Scientist: The surface this antibody Fv covers is a patch of strands and loops on a DUF1653 domain-containing protein from the Patescibacteria group.

The target sequence is: MKSLEIGAVYRHYKGTKVKVLFEAIQSETKEHLVIYMHLEDGIIWARPKHMFLENIILDGKEIERFEKIEQEILIKPR

The starting Fv is: VH: QVQLVQSGAEVKKPGSSVKVSCKASGYTFNNDMISWVRQAPGQGLEWIGGIMPLVEIANYNAKFQGRVTITVDKSTTTAYMELSSLRSEDTAVYFCARIGGPNEGSGMDVWGQGTTVTVSS VL: DIQMTQSPSSLSASVGDRVTITCKASQSINDKLAWYQQKPGKAPKFLIYAASNRASGVPDRFSGSGSGTDFTLTISSLQPEDFATYFCQQTLDLPLTFGQGTKLEIK

The predicted pose of the binder on its target:
């Protein structure tokens, strides 16, 4: 069973990179959400956790929707 | 009116550092990424890096890795770009730009006026 | 890195002409492309986003098209204020990258 790693960088199957910021709970549905930021534009998105972690079918192959990657991210001074 | 106003021109010696400021007004500073782009004389545009103020997460072009630091001061709605170990090829106009949201296709929709940095011995 | 190549590097045209500038990406960027206009001594101005959408205040004579790797900026009837350098930029992935520019000059 896959687990979410807060602070990690993931690659979406279409090639974009995101950083997971935290989890949240949707107040109406009680659904668990992943809150993540696109690295290229800084836009912060929310997606159901089960959808973030799910596999999808692409060209007959099962792949991760978001694949965790090892990417060096510069840590800003603070 | 959305506006980005940059600090004035700088003349620097090789090996020194420069810190350019970019004061934002007319929008919610925390919500939109600020990007830094430079243009050497007669040349095209080169992305240096950017920062998302809300979370203070910065990303850099690997070409500048180790020499560039991008920061924000949320209380003054100001972004900063500091470039160290300056070389003559760092002579350029340095721009800050706001990255627009999804309705602007994440384009650089507002630009500062530019800051000329000249590196000469 | 995604390389963006513009052509031509420069062109001369007259007021009223229809001009076309092309931009090619080294790999598919879907519709993640912006165009900017830059006049001498000035910052770039946001012109087109998502390949084909005009930014606020941009005249109808500017249009963008394309998807994947091949993109076009068209000015349908050139005006005196349109003489500038034009840049494309991909907005898909880091590092963000620009085309080398196309200088549009008055004939």

Colleague: Every structure and outcome here is computed rather than measured. H: and L: mark the binder's heavy and light chains, and unprefixed residues are the target's. Numbering runs sequentially along each chain.

Scientist: What does H:Pro102Ile/L:Leu92Phe/L:Leu96Lys do?

Colleague: Predicted binding is stronger, and this mutant becomes the working design. In CDR-L3, L:Lys96 hydrogen-bonds to the Glu40 backbone, which may help, since leucine only grazed that residue. L:Phe92 makes only glancing contacts. In CDR-H3, H:Ile102 rests on Trp45, whereas proline also covered Ile43.

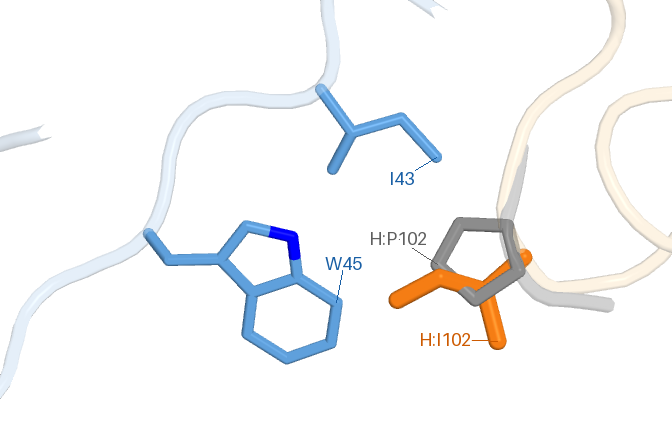
H:Pro102Ile beside Ile43 and Trp45, with the old side chain gray, the new one orange and target residues blue. The close-ups each come from a single predicted structure, whose polar contacts are dashed; the text follows the consensus of the predictions, so the two can differ.

Scientist: And H:Leu54Asp/H:Gly100Tyr/H:Gly101Ile/H:Ser106Arg?

Colleague: Predicted binding is far weaker, and the binder cannot be placed reliably. H:Ser106 had hydrogen-bonded to Asp41, while the other three made little or no contact. Three bulkier side chains may crowd CDR-H3, but there are no dependable contacts to confirm it.

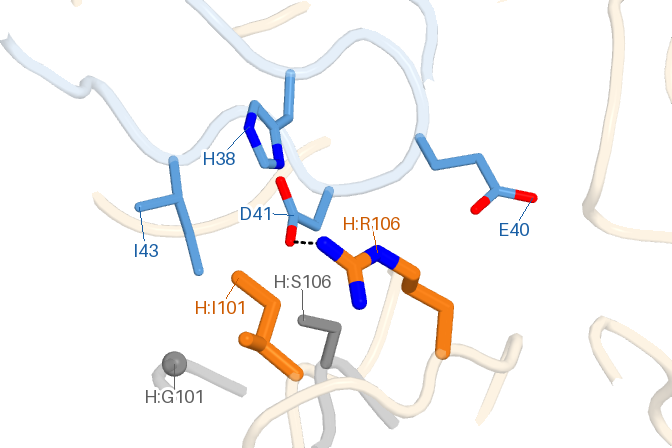
H:Ser106Arg and H:Gly101Ile with Glu40, Asp41 and Ile43.

Scientist: How does H:Met52Gln/H:Ile102Gly/L:Phe92Leu fare?

Colleague: Predicted binding is about unchanged, so the working design stays. In CDR-H2, H:Gln52 keeps methionine's packing against Met37 and Gly42 and adds a hydrogen bond to the Gly42 backbone. H:Gly102 gives up Trp45, and L:Leu92 remains peripheral. Gains and losses may cancel.

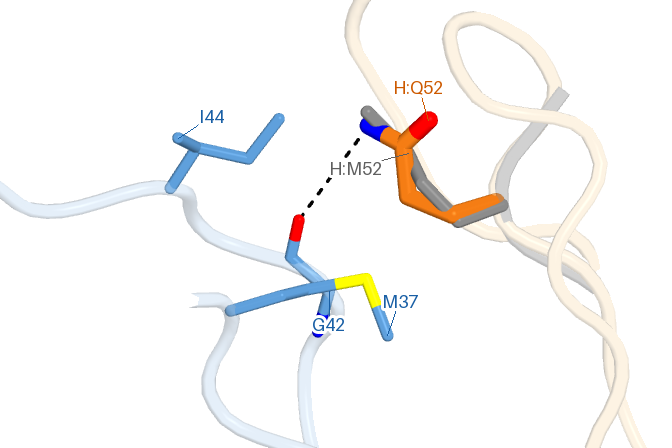
H:Met52Gln with Met37, Gly42 and Ile44.

Scientist: What about H:Asp32Arg/H:Asn103Lys/H:Ser106Gly/L:Thr91Ser?

Colleague: This mutant has stronger predicted binding, and all four substitutions carry forward. H:Gly106 loses serine's hydrogen bond to Asp41, H:Arg32 and H:Lys103 make no lasting contact, and L:Ser91 skims Glu40 as threonine did. The benefit may be indirect: L:Lys32 now forms a salt bridge with Glu40, and L:Phe92 settles against Gly15.

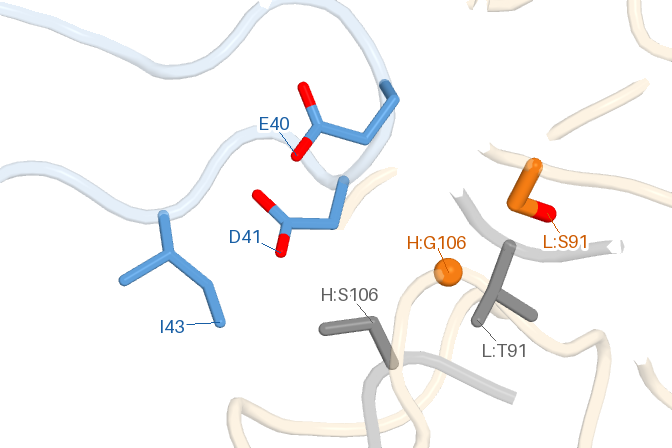
H:Ser106Gly and L:Thr91Ser with Glu40, Asp41 and Ile43.

Scientist: What follows from H:Val55Ile/H:Ile57Leu/H:Gly106Ser/L:Asp31Ser?

Colleague: Weaker predicted binding. H:Ile55 gains packing on Met37, but H:Leu57 loses it and keeps only Lys19, while H:Met33 comes off Gly42. L:Ser31 stays clear of the target. Restoring serine's hydrogen bond to Asp41 does not rescue the mutant, so the hydrophobic fit may matter more.

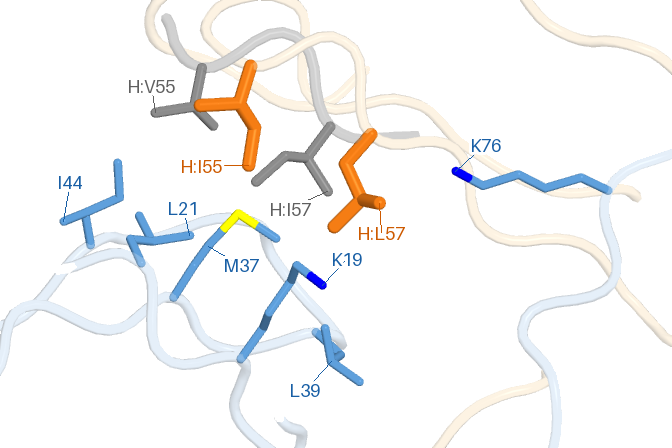
H:Ile57Leu and H:Val55Ile with Lys19, Leu21 and Met37.

Scientist: And H:Leu54His/H:Gly101Ser/H:Ile102Leu/L:Leu94Tyr?

Colleague: Binding is predicted to be much weaker. The contacts hardly explain it: all four positions keep their partners, including Leu39 for L:Tyr94, and only the packing of H:Met33 on Gly42 disappears.

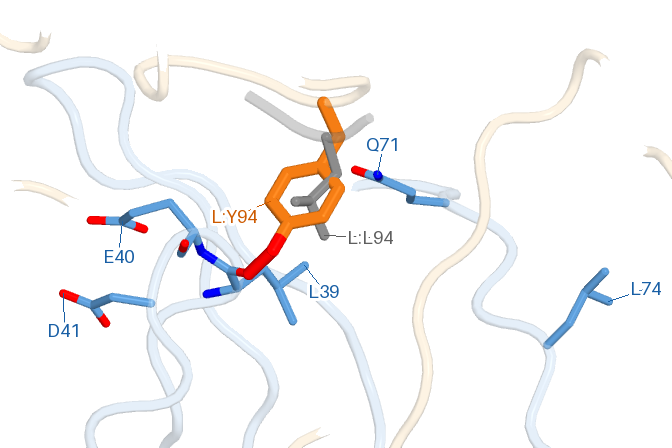
L:Leu94Tyr with Leu39, Glu40 and Asp41.

Scientist: What happens with H:Ile57Val/H:Ile102Gln?

Colleague: Predicted binding holds roughly level, and neither substitution is kept. The smaller H:Val57, branched like isoleucine, still reaches Lys19 and Met37. H:Gln102 lets go of Ile43 but stays on Trp45, suggesting that this position tolerates a polar side chain.

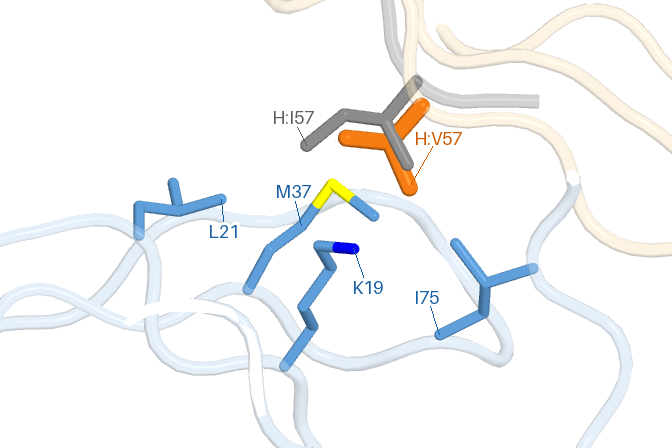
H:Ile57Val with Lys19, Leu21, Met37 and Ile75.

Scientist: How about L:Phe92Asp/L:Leu94Lys?

Colleague: Predicted binding weakens sharply, and the binder shifts. Phenylalanine's packing on Gly15 and leucine's on Leu39 both vanish, leaving L:Asp92 grazing Glu40 and L:Lys94 grazing Glu72. Charged groups are costly to bury, so they probably suit these nonpolar contacts poorly.

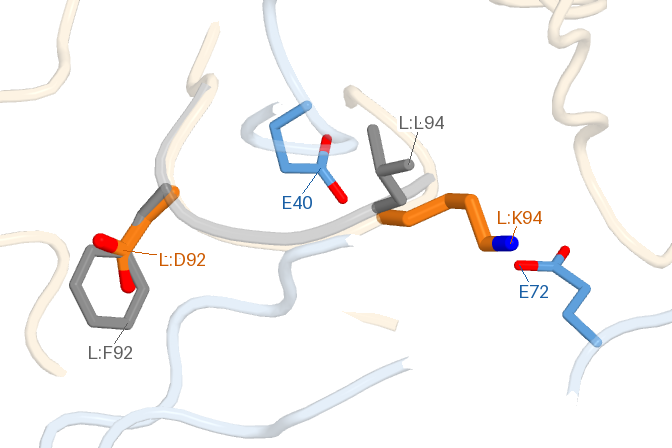
L:Leu94Lys and L:Phe92Asp with Glu40 and Glu72, the old binder overlaid on the new pose.

Scientist: And H:Ile57Met/H:Ile99Leu/H:Gly101Pro/L:Lys32Arg?

Colleague: The prediction is far weaker binding, with no trustworthy placement. The substitutions affect the packing of H:Ile57 on Lys19 and Met37, that of H:Ile99 on Asp41, and the L:Lys32 salt bridge to Glu40. Proline might also distort CDR-H3, but the cause is unresolved.

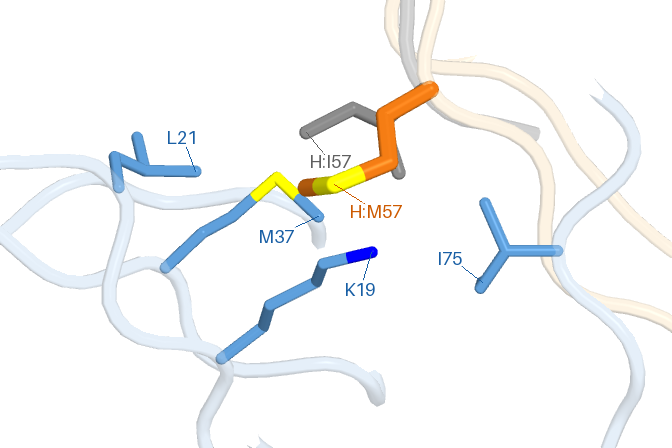
H:Ile57Met with Lys19, Leu21, Met37 and Ile75.

Scientist: What does H:Met52Tyr/L:Ser91Tyr/L:Leu94Trp give?

Colleague: Much weaker predicted binding, despite new contacts. H:Tyr52 adds a hydrogen bond to the Leu39 backbone, L:Tyr91 presses on Glu40, and L:Trp94 retains Leu39. However, the binder moves, H:Met33 loses Asp41 and Gly42, and H:Ile57 loses Met37. Three large rings may be more than the existing fit can accommodate.

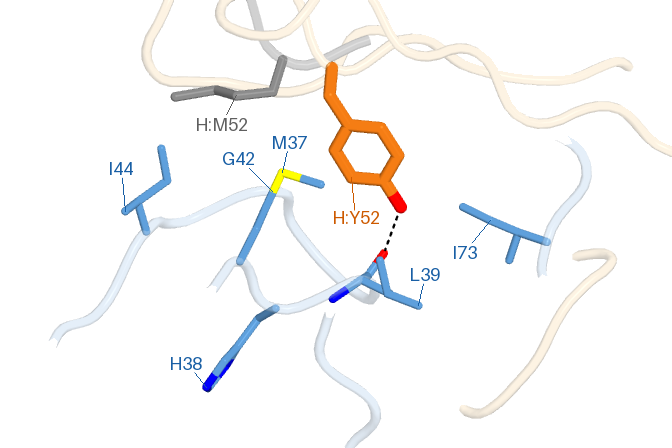
H:Met52Tyr with Met37, Leu39 and Gly42.

Scientist: Where does H:Met52Gln/H:Ile57Met/H:Ile102Ser/H:Gly106Ser land?

Colleague: Its predicted binding is weaker. H:Gln52 bonds to the Gly42 backbone, H:Ser106 bonds to Asp41, and H:Met57 extends to Leu21, Ile75 and Pro77. Against that, the short H:Ser102 gives up packing on Ile43 and Trp45, and the L:Lys32 salt bridge goes. These losses may together outweigh the gains.

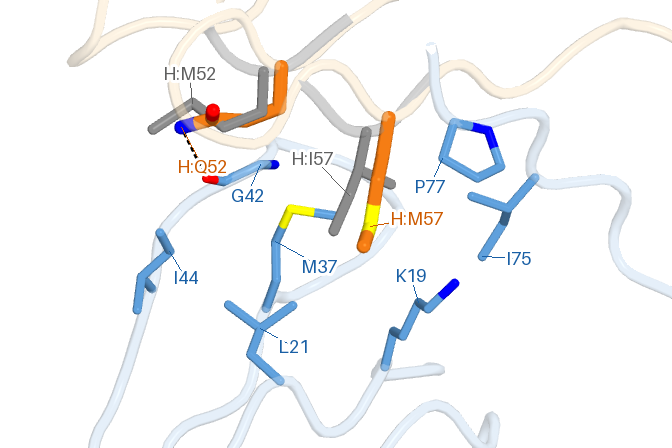
H:Ile57Met and H:Met52Gln with Lys19, Met37, Gly42, Ile75 and Pro77.

Scientist: And H:Met52Gln/H:Asn59Val?

Colleague: Predicted binding comes out stronger, and both join the working design. H:Gln52 again adds its bond to the Gly42 backbone, and H:Val59 sits against Leu39, which asparagine only brushed. Matching a hydrophobic side chain to that leucine plausibly helps, even though the L:Lys32 salt bridge is lost. Neither substitution appears alone, so the credit cannot be divided.

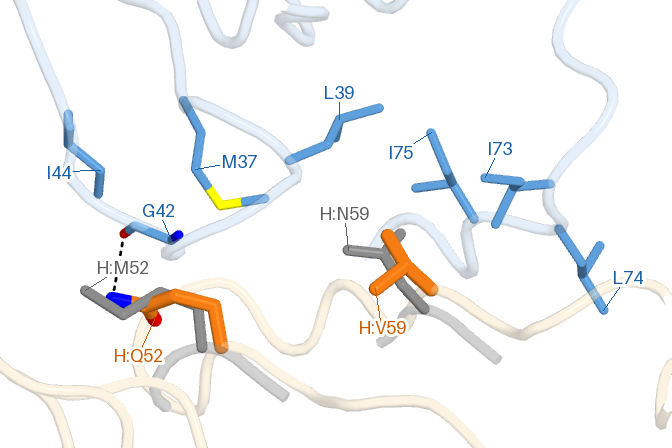
H:Met52Gln and H:Asn59Val with Met37, Leu39, Gly42 and Leu74.

Scientist: What about H:Ile99Leu/H:Gly106Glu?

Colleague: The pair weakens predicted binding. H:Leu99 lies against Asp41 as isoleucine did, but H:Glu106 brings a negative charge close to that aspartate, where glycine made little contact. Repulsion is the likely cost, and L:Asp93 also ends up near the like charge of Glu40.

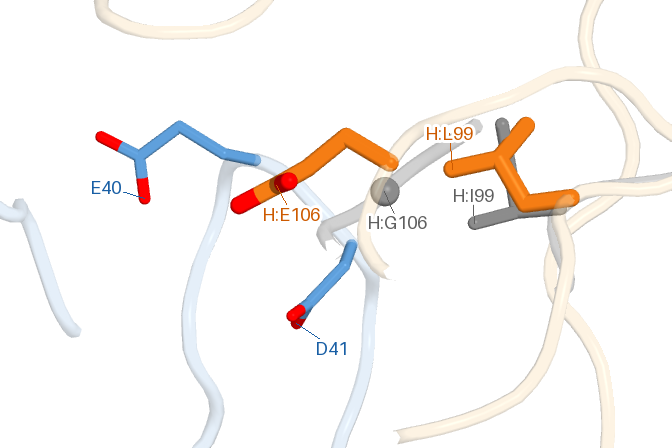
H:Ile99Leu and H:Gly106Glu with Glu40 and Asp41.

Scientist: How does H:Gln52Ser/H:Ile99His/H:Gly101Tyr/L:Ser91Asn compare?

Colleague: Modelled binding is weaker. H:Ser52 seems too short to keep glutamine's packing and hydrogen bond, and H:His99 loosens the contact with Asp41. H:Tyr101 gains packing on Ile43, apparently too little to compensate, while L:Asn91 still only skims Glu40.

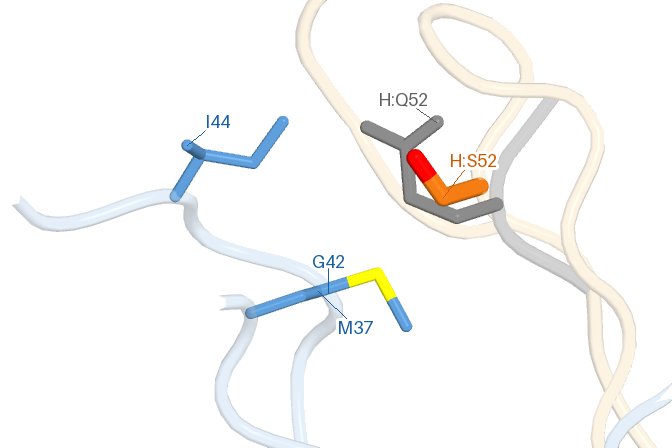
H:Gln52Ser with Met37, Gly42 and Ile44.

Scientist: And H:Gln52Met/H:Val59Asn/L:Phe92Leu/L:Lys96Leu?

Colleague: Restoring these starting residues makes predicted binding weaker. The hydrogen bonds to the Gly42 and Glu40 backbones disappear, as does the packing of valine on Leu39 and phenylalanine on Gly15. The L:Lys32 salt bridge returns, but seems worth less than those contacts combined.

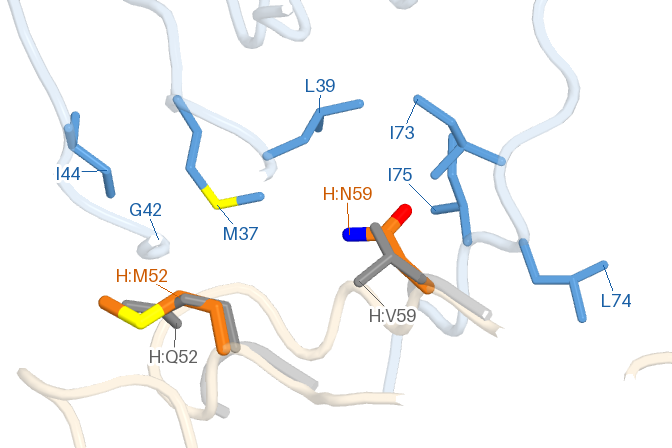
H:Gln52Met and H:Val59Asn with Met37, Leu39, Gly42 and Ile73.

Scientist: What does H:Val59Ala/L:Phe92Tyr/L:Asp93Ser do?

Colleague: It gives weaker predicted binding. H:Ala59 no longer reaches Leu39, and the neutral L:Ser93 loses aspartate's salt bridge with Lys17. L:Tyr92 trades packing on Gly15 for a hydrogen bond to the Lys14 backbone, which apparently cannot offset the losses.

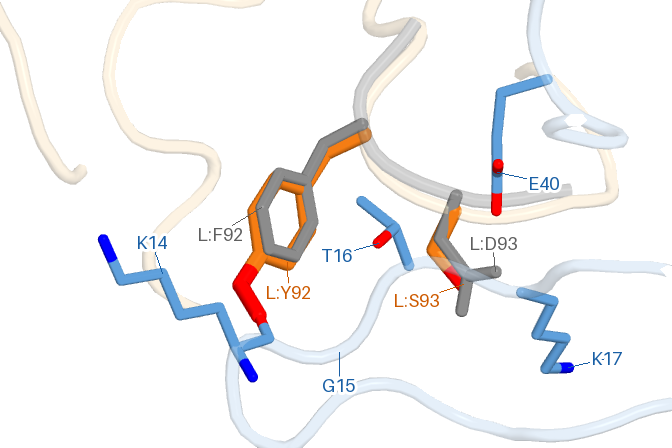
L:Phe92Tyr and L:Asp93Ser with Lys14, Gly15, Lys17 and Glu40.

Scientist: Which design is best overall?

Colleague: The working design that took on H:Met52Gln/H:Asn59Val, with far stronger predicted binding than the start and a confidently modelled interface. It also carries H:Pro102Ile/L:Leu92Phe/L:Leu96Lys and H:Asp32Arg/H:Asn103Lys/H:Ser106Gly/L:Thr91Ser.

Its sequence is: VH: QVQLVQSGAEVKKPGSSVKVSCKASGYTFNNRMISWVRQAPGQGLEWIGGIQPLVEIAVYNAKFQGRVTITVDKSTTTAYMELSSLRSEDTAVYFCARIGGIKEGGGMDVWGQGTTVTVSS VL: DIQMTQSPSSLSASVGDRVTITCKASQSINDKLAWYQQKPGKAPKFLIYAASNRASGVPDRFSGSGSGTDFTLTISSLQPEDFATYFCQQSFDLPKTFGQGTKLEIK

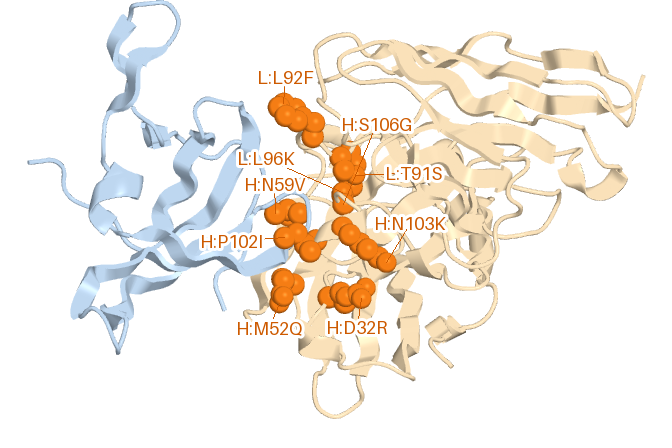
The whole final complex, with the target pale blue, the binder pale orange and side chains that differ from the start as orange spheres.

Scientist: So what does this target want from a binder?

Colleague: The predictions favor close, mostly hydrophobic packing from Met37 to Trp45, though grouped substitutions make each preference an inference. H:Val59 and L:Leu94 cover Leu39, H:Ile57 covers Met37 and Lys19, H:Met33 and H:Ile99 lie on Asp41, and the more tolerant H:Ile102 meets Ile43 and Trp45. Nearby, L:Phe92 rests on Gly15, and framework residues H:Tyr60 and H:Gln65 on Leu74.

They also favor hydrogen-bond donors long enough to reach the target's backbone, H:Gln52 for Gly42 and L:Lys96 for Glu40, plus the acidic L:Asp93 opposite Lys17. H:Gly101 and H:Gly106 seem best left small.

They disfavor an acid beside Asp41, several bulky additions at once, and aromatic or charged replacements for L:Leu94, which appear only in mutants with far weaker predicted binding. An extra hydrogen bond seldom seems to pay when existing packing is lost with it.